Mutating a helical minibinder against a Microcystis HepT-like protein

A phenylalanine near the target's C-terminus sat beneath the binder's first helix, at one side of a broad, largely hydrophobic site. The target was a HepT-like domain-containing protein from Microcystis, and the binder had 85 residues in three helices.

Target sequence: MTNLSIQDRINQELNKIFQALQQLEIFLRELSHQSNVMYQNALINSIALNLHGVYTGIERIFEAIAKKIDQRFPTGDKWHRDLLEQMSVDIPRVRKAVITEETRLILDELRRFRQIED

Starting binder: MDDDLEALRSFFRFFEREREDDGEYVLDEEEIEALYDAYDIMMVAFMEIFERLFSGFGDSEEVKIIIREIAEYLEERLERRFRRR

A model of the two together, with the target as the first chain:
């Protein structure tokens, strides 16, 4: 049995993320042109669903990096937050930080949003 | 950066607000603008993530396409903002 390379895994998740981003663009454009309140509410819910999908895809990429590159995956109740923190630091002789501190803070807001809805 | 985070928090609080069951809630122009502003902030962050994935884990045409599409979106958004002025 052959495991996907890290690059193949990243590409699979990026394709899903790209589809969610395309849906978000469509829904945001529709929202700016609609005055029907029930349709606006449906668009808003669809936007939230696709934002969850984008964050989930990014998190799965980070999980793959942690498992296949870092060879260390955070454990415990706060592993979602700890994973983001792990991605924000250089690991000497292994890899540079995957995200900046600024990006980590933005992703942490998305993580909180996803966690509340769960 | 602090302004960006507050914009995101305001955006996410919008999704937490109770909606009327009969669908009578109408978004005003300010609320719609806030959604677009938050979306733009997130798209910049996503582009930075994808650029770092490209440089750190090797070339792929998929990552290049995604980065280009996000850059085109952001350019188009900027043009729309200038036209509204």

All structures and effects on binding described here were computed, and none was measured. Each mutant was compared with the template, meaning the best design up to that point. Mutations always refer to the binder, and the residues they contacted belong to the target.

1. Phe15→Gln/Arg52→Met. Phe15 lay against target Ile44, Ile47, Ala48 and Phe113, while Arg52 hydrogen-bonded to the Ala97 backbone and touched Val98. Predicted affinity decreased sharply. No reliable complex emerged; the loss of the ring, the hydrogen bond or both could have been responsible.

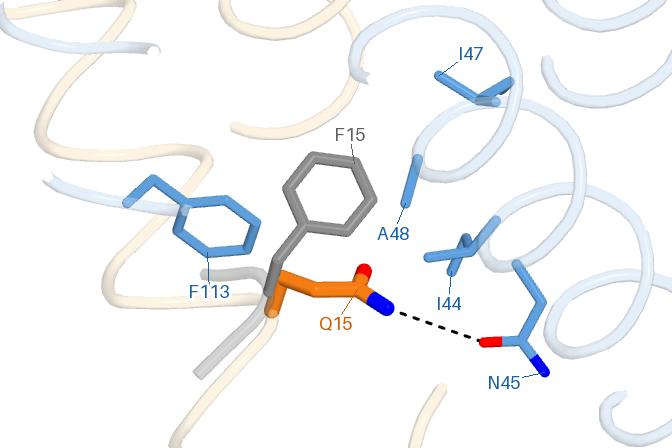
Phe15→Gln near target Ile44, Ile47 and Phe113, with the old side chain gray, the new one orange and target residues blue. These views use one predicted model apiece and draw its polar contacts as dashes; the text counts only contacts that most of the models share.

2. Phe12→Ala. The ring covered target Glu109, Leu110 and Phe113. Predicted binding was weaker. Alanine kept only the Phe113 contact, suggesting that a methyl group was too small to fill this patch.

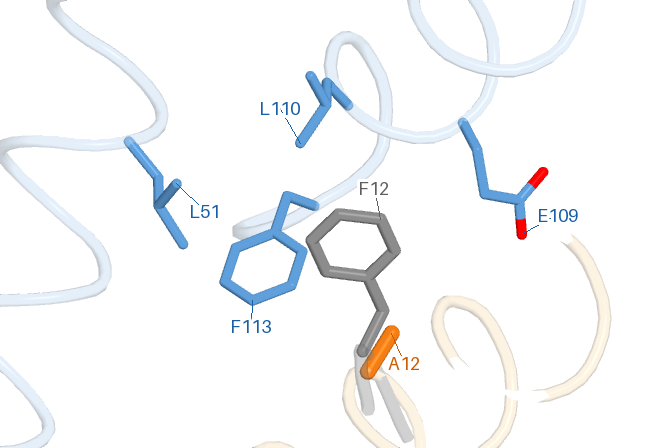
Phe12→Ala beside target Glu109, Leu110 and Phe113.

3. Phe11→Asp/Arg52→Leu. Phe11 rested on target Leu51, and Arg52 bonded to the Ala97 backbone. The pair was strongly disfavored by the calculation. The binder could not be placed with confidence. Burying a carboxylate beside leucine is costly, but the arginine's hydrogen bond was removed at the same time.

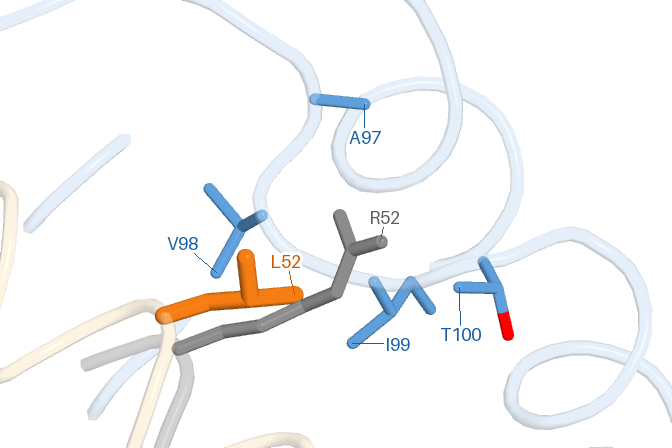
Arg52→Leu beside target Ala97 and Val98.

4. Glu24→Leu. This loop glutamate only grazed target Val37. Predicted affinity was essentially unchanged. Leucine settled against Val37 and Asn41, but some contacts faded elsewhere, perhaps offsetting the gain.

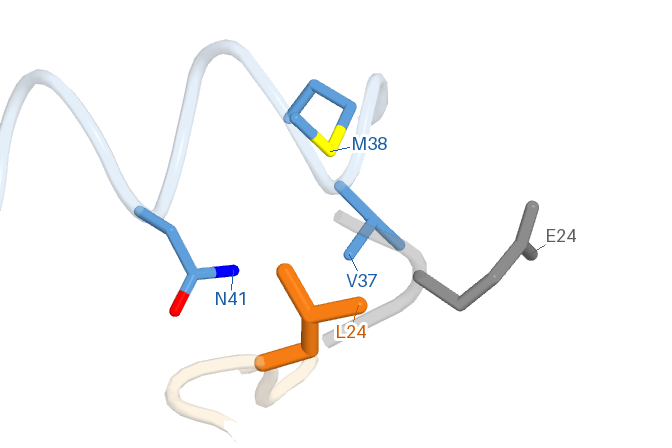
Glu24→Leu near target Val37 and Asn41, with the old binder overlaid on the new pose.

5. Ile49→Glu. From the second helix, Ile49 reached among target Ile58, Phe62, Ile99, Thr103 and Leu107. The predicted effect was strongly negative. No dependable pose was found, probably because this mostly nonpolar pocket could not compensate a charged group for the water it would have to shed.

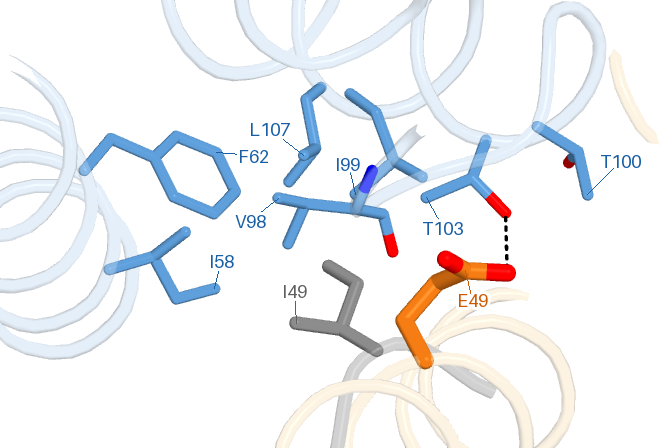
Ile49→Glu among target Ile58, Phe62, Ile99, Thr103 and Leu107.

6. Tyr36→Arg. Tyrosine leaned on target Leu28 and hydrogen-bonded to its backbone. The calculation showed no real preference. Arginine made no lasting target contact, so the tyrosine's interactions apparently contributed little.

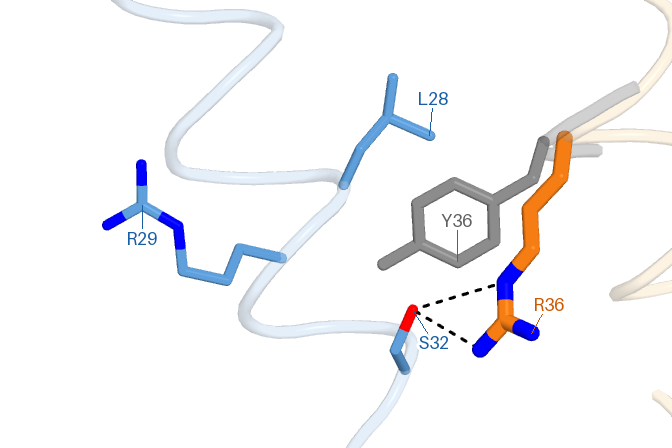
Tyr36→Arg near target Leu28, Arg29 and Ser32.

7. Arg52→His/Glu62→Asp. Arg52 contacted target Ala97 and Val98, whereas Glu62 just brushed Asn15. Together, the mutations were expected to reduce affinity. Histidine stayed on Val98 without the Ala97 hydrogen bond, and Asp62 lightly touched Asn11. The missing bond was a plausible cause, though not an isolated one.

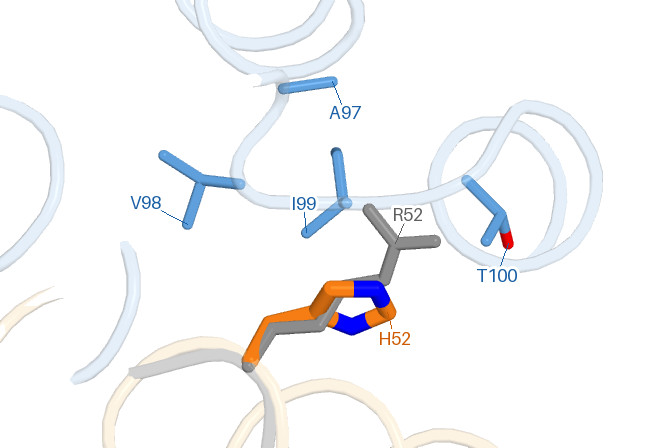
Arg52→His beside target Ala97 and Val98.

8. Ser60→Gly. This loop serine hydrogen-bonded to target Asn11. Predicted binding stayed about the same. Glycine had no persistent contact, suggesting that the bond was dispensable, as exposed hydrogen bonds competing with water often are.

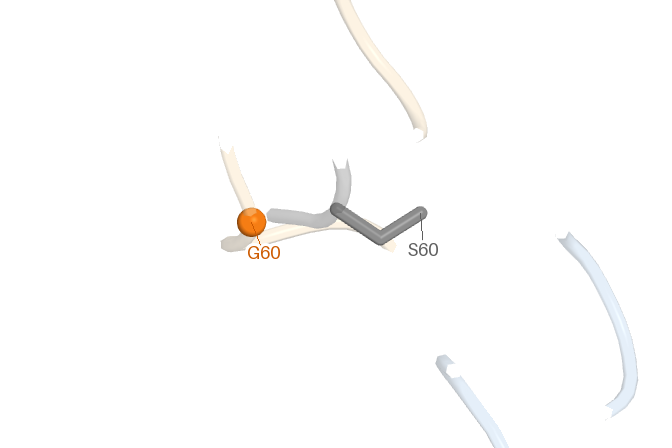
Ser60→Gly with the old binder overlaid on the new pose and no target residue close enough to draw.

9. Arg52→Ile. The arginine, bonded to the target's Ala97 backbone and lying against Val98, was now replaced on its own. Predicted affinity decreased. Isoleucine preserved the Val98 packing but could not donate a side-chain hydrogen bond. As with histidine, packing alone seemed insufficient, pointing to a need for a long donor that reaches this loop.

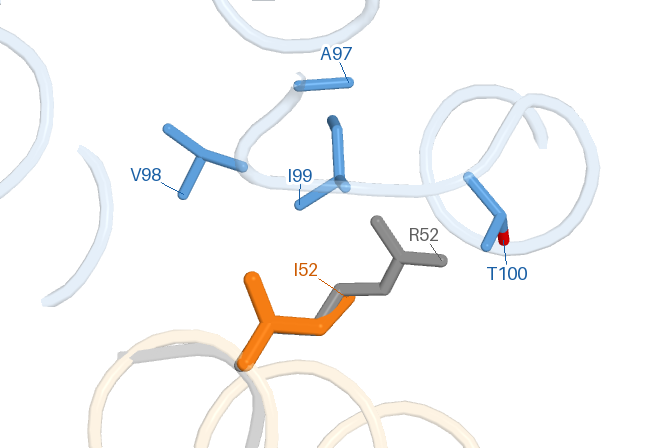
Arg52→Ile against the target loop from Ala97 to Thr100.

10. Phe12→Ser/Ser60→Ala. Phe12 spanned target Glu109, Leu110 and Phe113, and Ser60 bonded to Asn11. Predicted binding was much weaker. The model gave no trustworthy arrangement. Since glycine had been tolerated at position 60 and alanine disfavored at 12, losing the ring was the likelier cause.

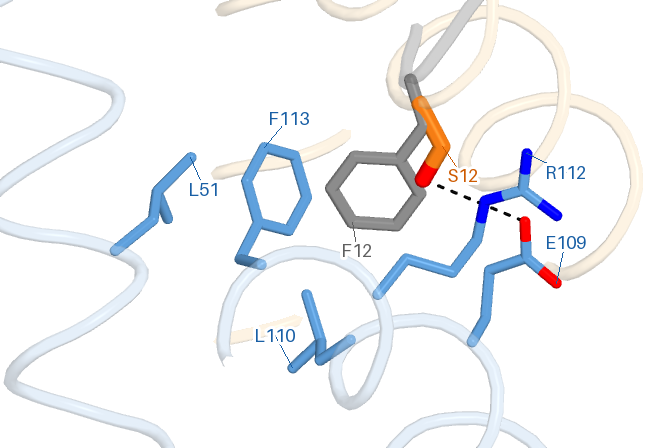
Phe12→Ser near target Glu109, Leu110 and Phe113.

11. Tyr25→Phe/Met43→Leu. Tyr25 skimmed target Val37, Gln40 and Asn41, while Met43 rested on Leu21. The pair was favored by the calculation and became the template. Phe25 packed against Asn41 and Ile44, whereas Leu43 only grazed Leu21 and Glu25. Removing the hydroxyl may have let the ring sit closer, but neither mutation was tested separately.

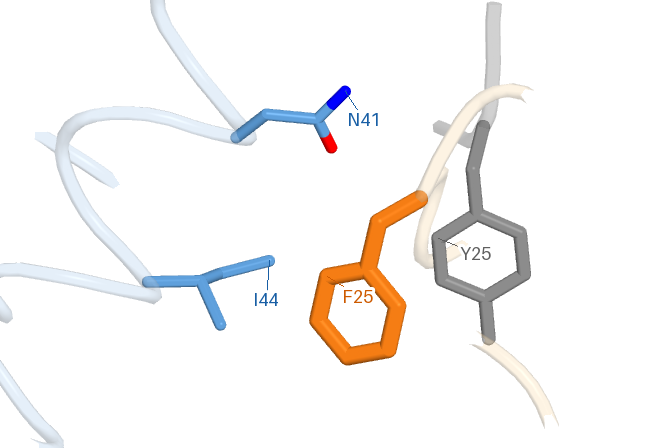
Tyr25→Phe beside target Asn41 and Ile44, with the old binder overlaid on the new pose.

12. Phe57→Val/Ile70→Phe. Phe57 bridged target Ile6, Ile10, Ile65 and Ile69, and Ile70 touched Leu14 and Phe18. A large decrease in predicted affinity followed. Valine no longer reached Ile6 or Ile10, while Phe70 exchanged Leu14 for Leu21. Underfilling the isoleucine cluster was a reasonable explanation, although the new ring could also have contributed.

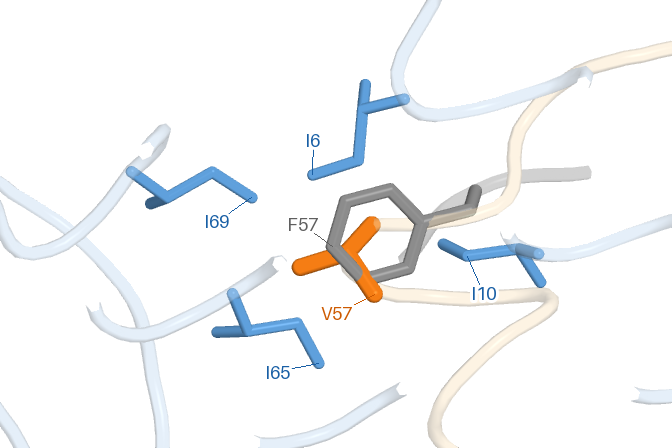
Phe57→Val among target Ile6, Ile10, Ile65 and Ile69.

13. Ile49→Val/Ile70→Tyr. Ile49 filled the pocket around target Phe62, and Ile70 lay on Leu14 and Phe18. The predicted effect was neutral. Valine retained only Phe62, while tyrosine packed on Phe18 and Leu21 and hydrogen-bonded to the Gln22 backbone. Either the pocket tolerated a smaller hydrophobe, or the tyrosine made up the loss.

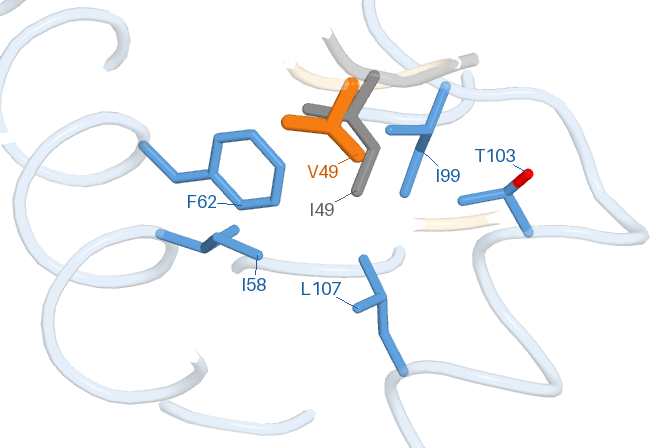
Ile49→Val in the pocket of target Ile58, Phe62, Ile99, Thr103 and Leu107.

14. Glu18→Ser. This first-helix glutamate had no consistent target contact. The mutation was expected to enhance affinity, and it joined Phe25 and Leu43 in the template. Serine scarcely touched Ile44, so the contacts did not explain the gain; removing a charge near that hydrophobic residue was one possibility.

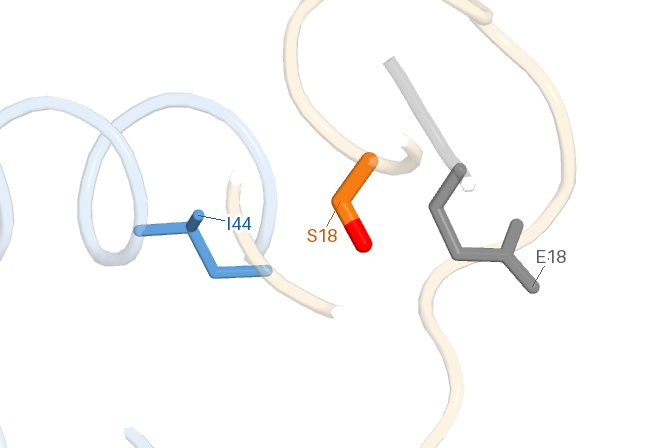
Glu18→Ser near target Ile44.

15. Ala45→Leu/Arg52→Leu. Ala45 sat against target Thr103 and Ile106, and Arg52 still bonded to the Ala97 backbone. The calculation heavily disfavored this mutant. No convincing complex formed. Leucine may have crowded the space that alanine fitted, on top of the lost hydrogen bond at position 52.

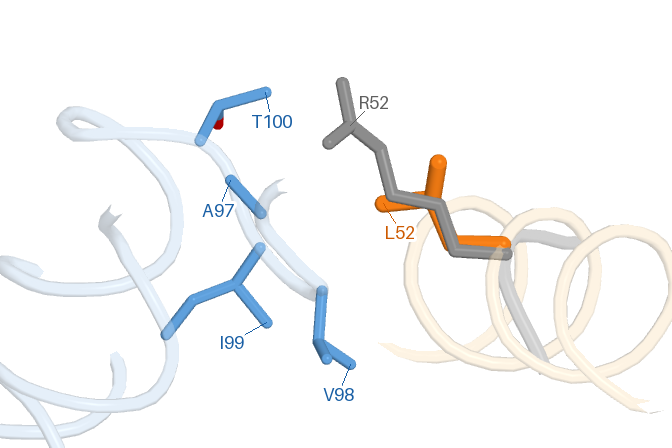
Arg52→Leu next to target Ala97, Val98 and Ile99.

16. Phe46→Tyr. Phe46 nestled among target Leu21, Val54, Ile58 and Leu110. Predicted affinity decreased steeply. Tyrosine shifted toward Leu14, Ile17 and Phe18, keeping Leu21 and hydrogen-bonding to the Leu14 backbone, while binder Ile49 lost Phe62 and Leu107. The hydroxyl apparently did not suit the original nonpolar pocket, and its new bond failed to repay the disrupted packing.

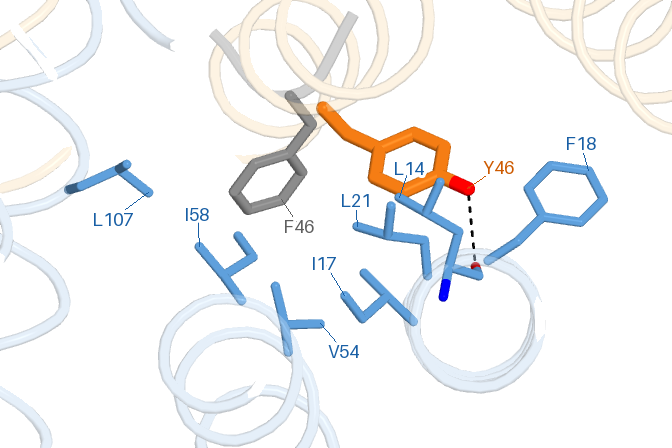
Phe46→Tyr among target Leu14, Ile17, Phe18, Leu21, Val54 and Ile58.

17. Met1→Leu/Phe15→Tyr. Met1 touched target Glu102, Leu105 and Ile106, and Phe15 contacted Ile44, Ile47 and Phe113. The predicted effect was large and negative. Leu1 kept only Glu102. Tyr15 lost Ile47 but gained Ala48 and a hydrogen bond to Glu117. Poorer hydrophobic packing at either position could have outweighed that bond.

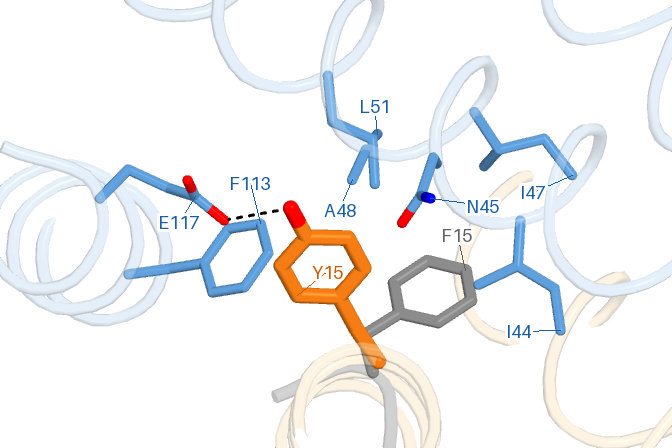
Phe15→Tyr near target Ile44, Ile47, Ala48, Phe113 and Glu117.

18. Ile66→Leu. On the third helix, Ile66 met target Leu14, Asn15 and Phe18. Predicted binding was weaker. Leucine traded Phe18 for polar Asn11, suggesting that branching mattered even between side chains of equal size.

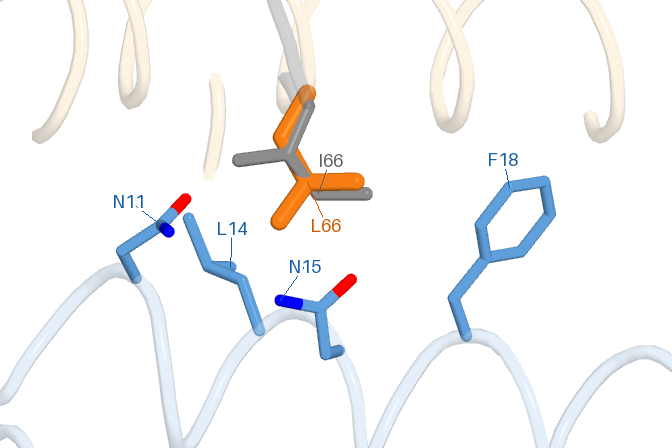
Ile66→Leu beside target Asn11, Leu14, Asn15 and Phe18.

The best design overall carried Glu18→Ser/Tyr25→Phe/Met43→Leu. Its predicted binding was much stronger than that of the starting binder, and its interface was modelled with confidence.

Final binder: MDDDLEALRSFFRFFERSREDDGEFVLDEEEIEALYDAYDIMLVAFMEIFERLFSGFGDSEEVKIIIREIAEYLEERLERRFRRR

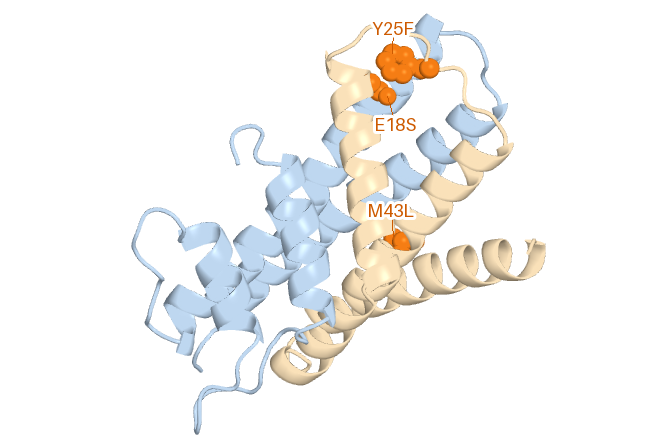
The final complex, with the target pale blue, the binder pale orange and side chains that differ from the start as orange spheres.

The predictions favored a continuous hydrophobic binder face: Phe12 over target Leu110 and Phe113, Phe46 against Val54 and Ile58, a nonpolar residue at 49 beside Phe62, and Ile66 against Phe18. Evidence from paired mutations also supported keeping Phe11, Phe15 and Phe57, with a small residue at 45. The best-supported polar contact ran from binder Arg52 to the target's Ala97 backbone. Gains came with Ser18 and the Phe25/Leu43 pair, while the replacements tried alone at 24, 36 and 60 made little difference. The calculation disfavored charge in the pocket at 49, a hydroxyl on the ring at 46, small residues at 12 and giving up Arg52.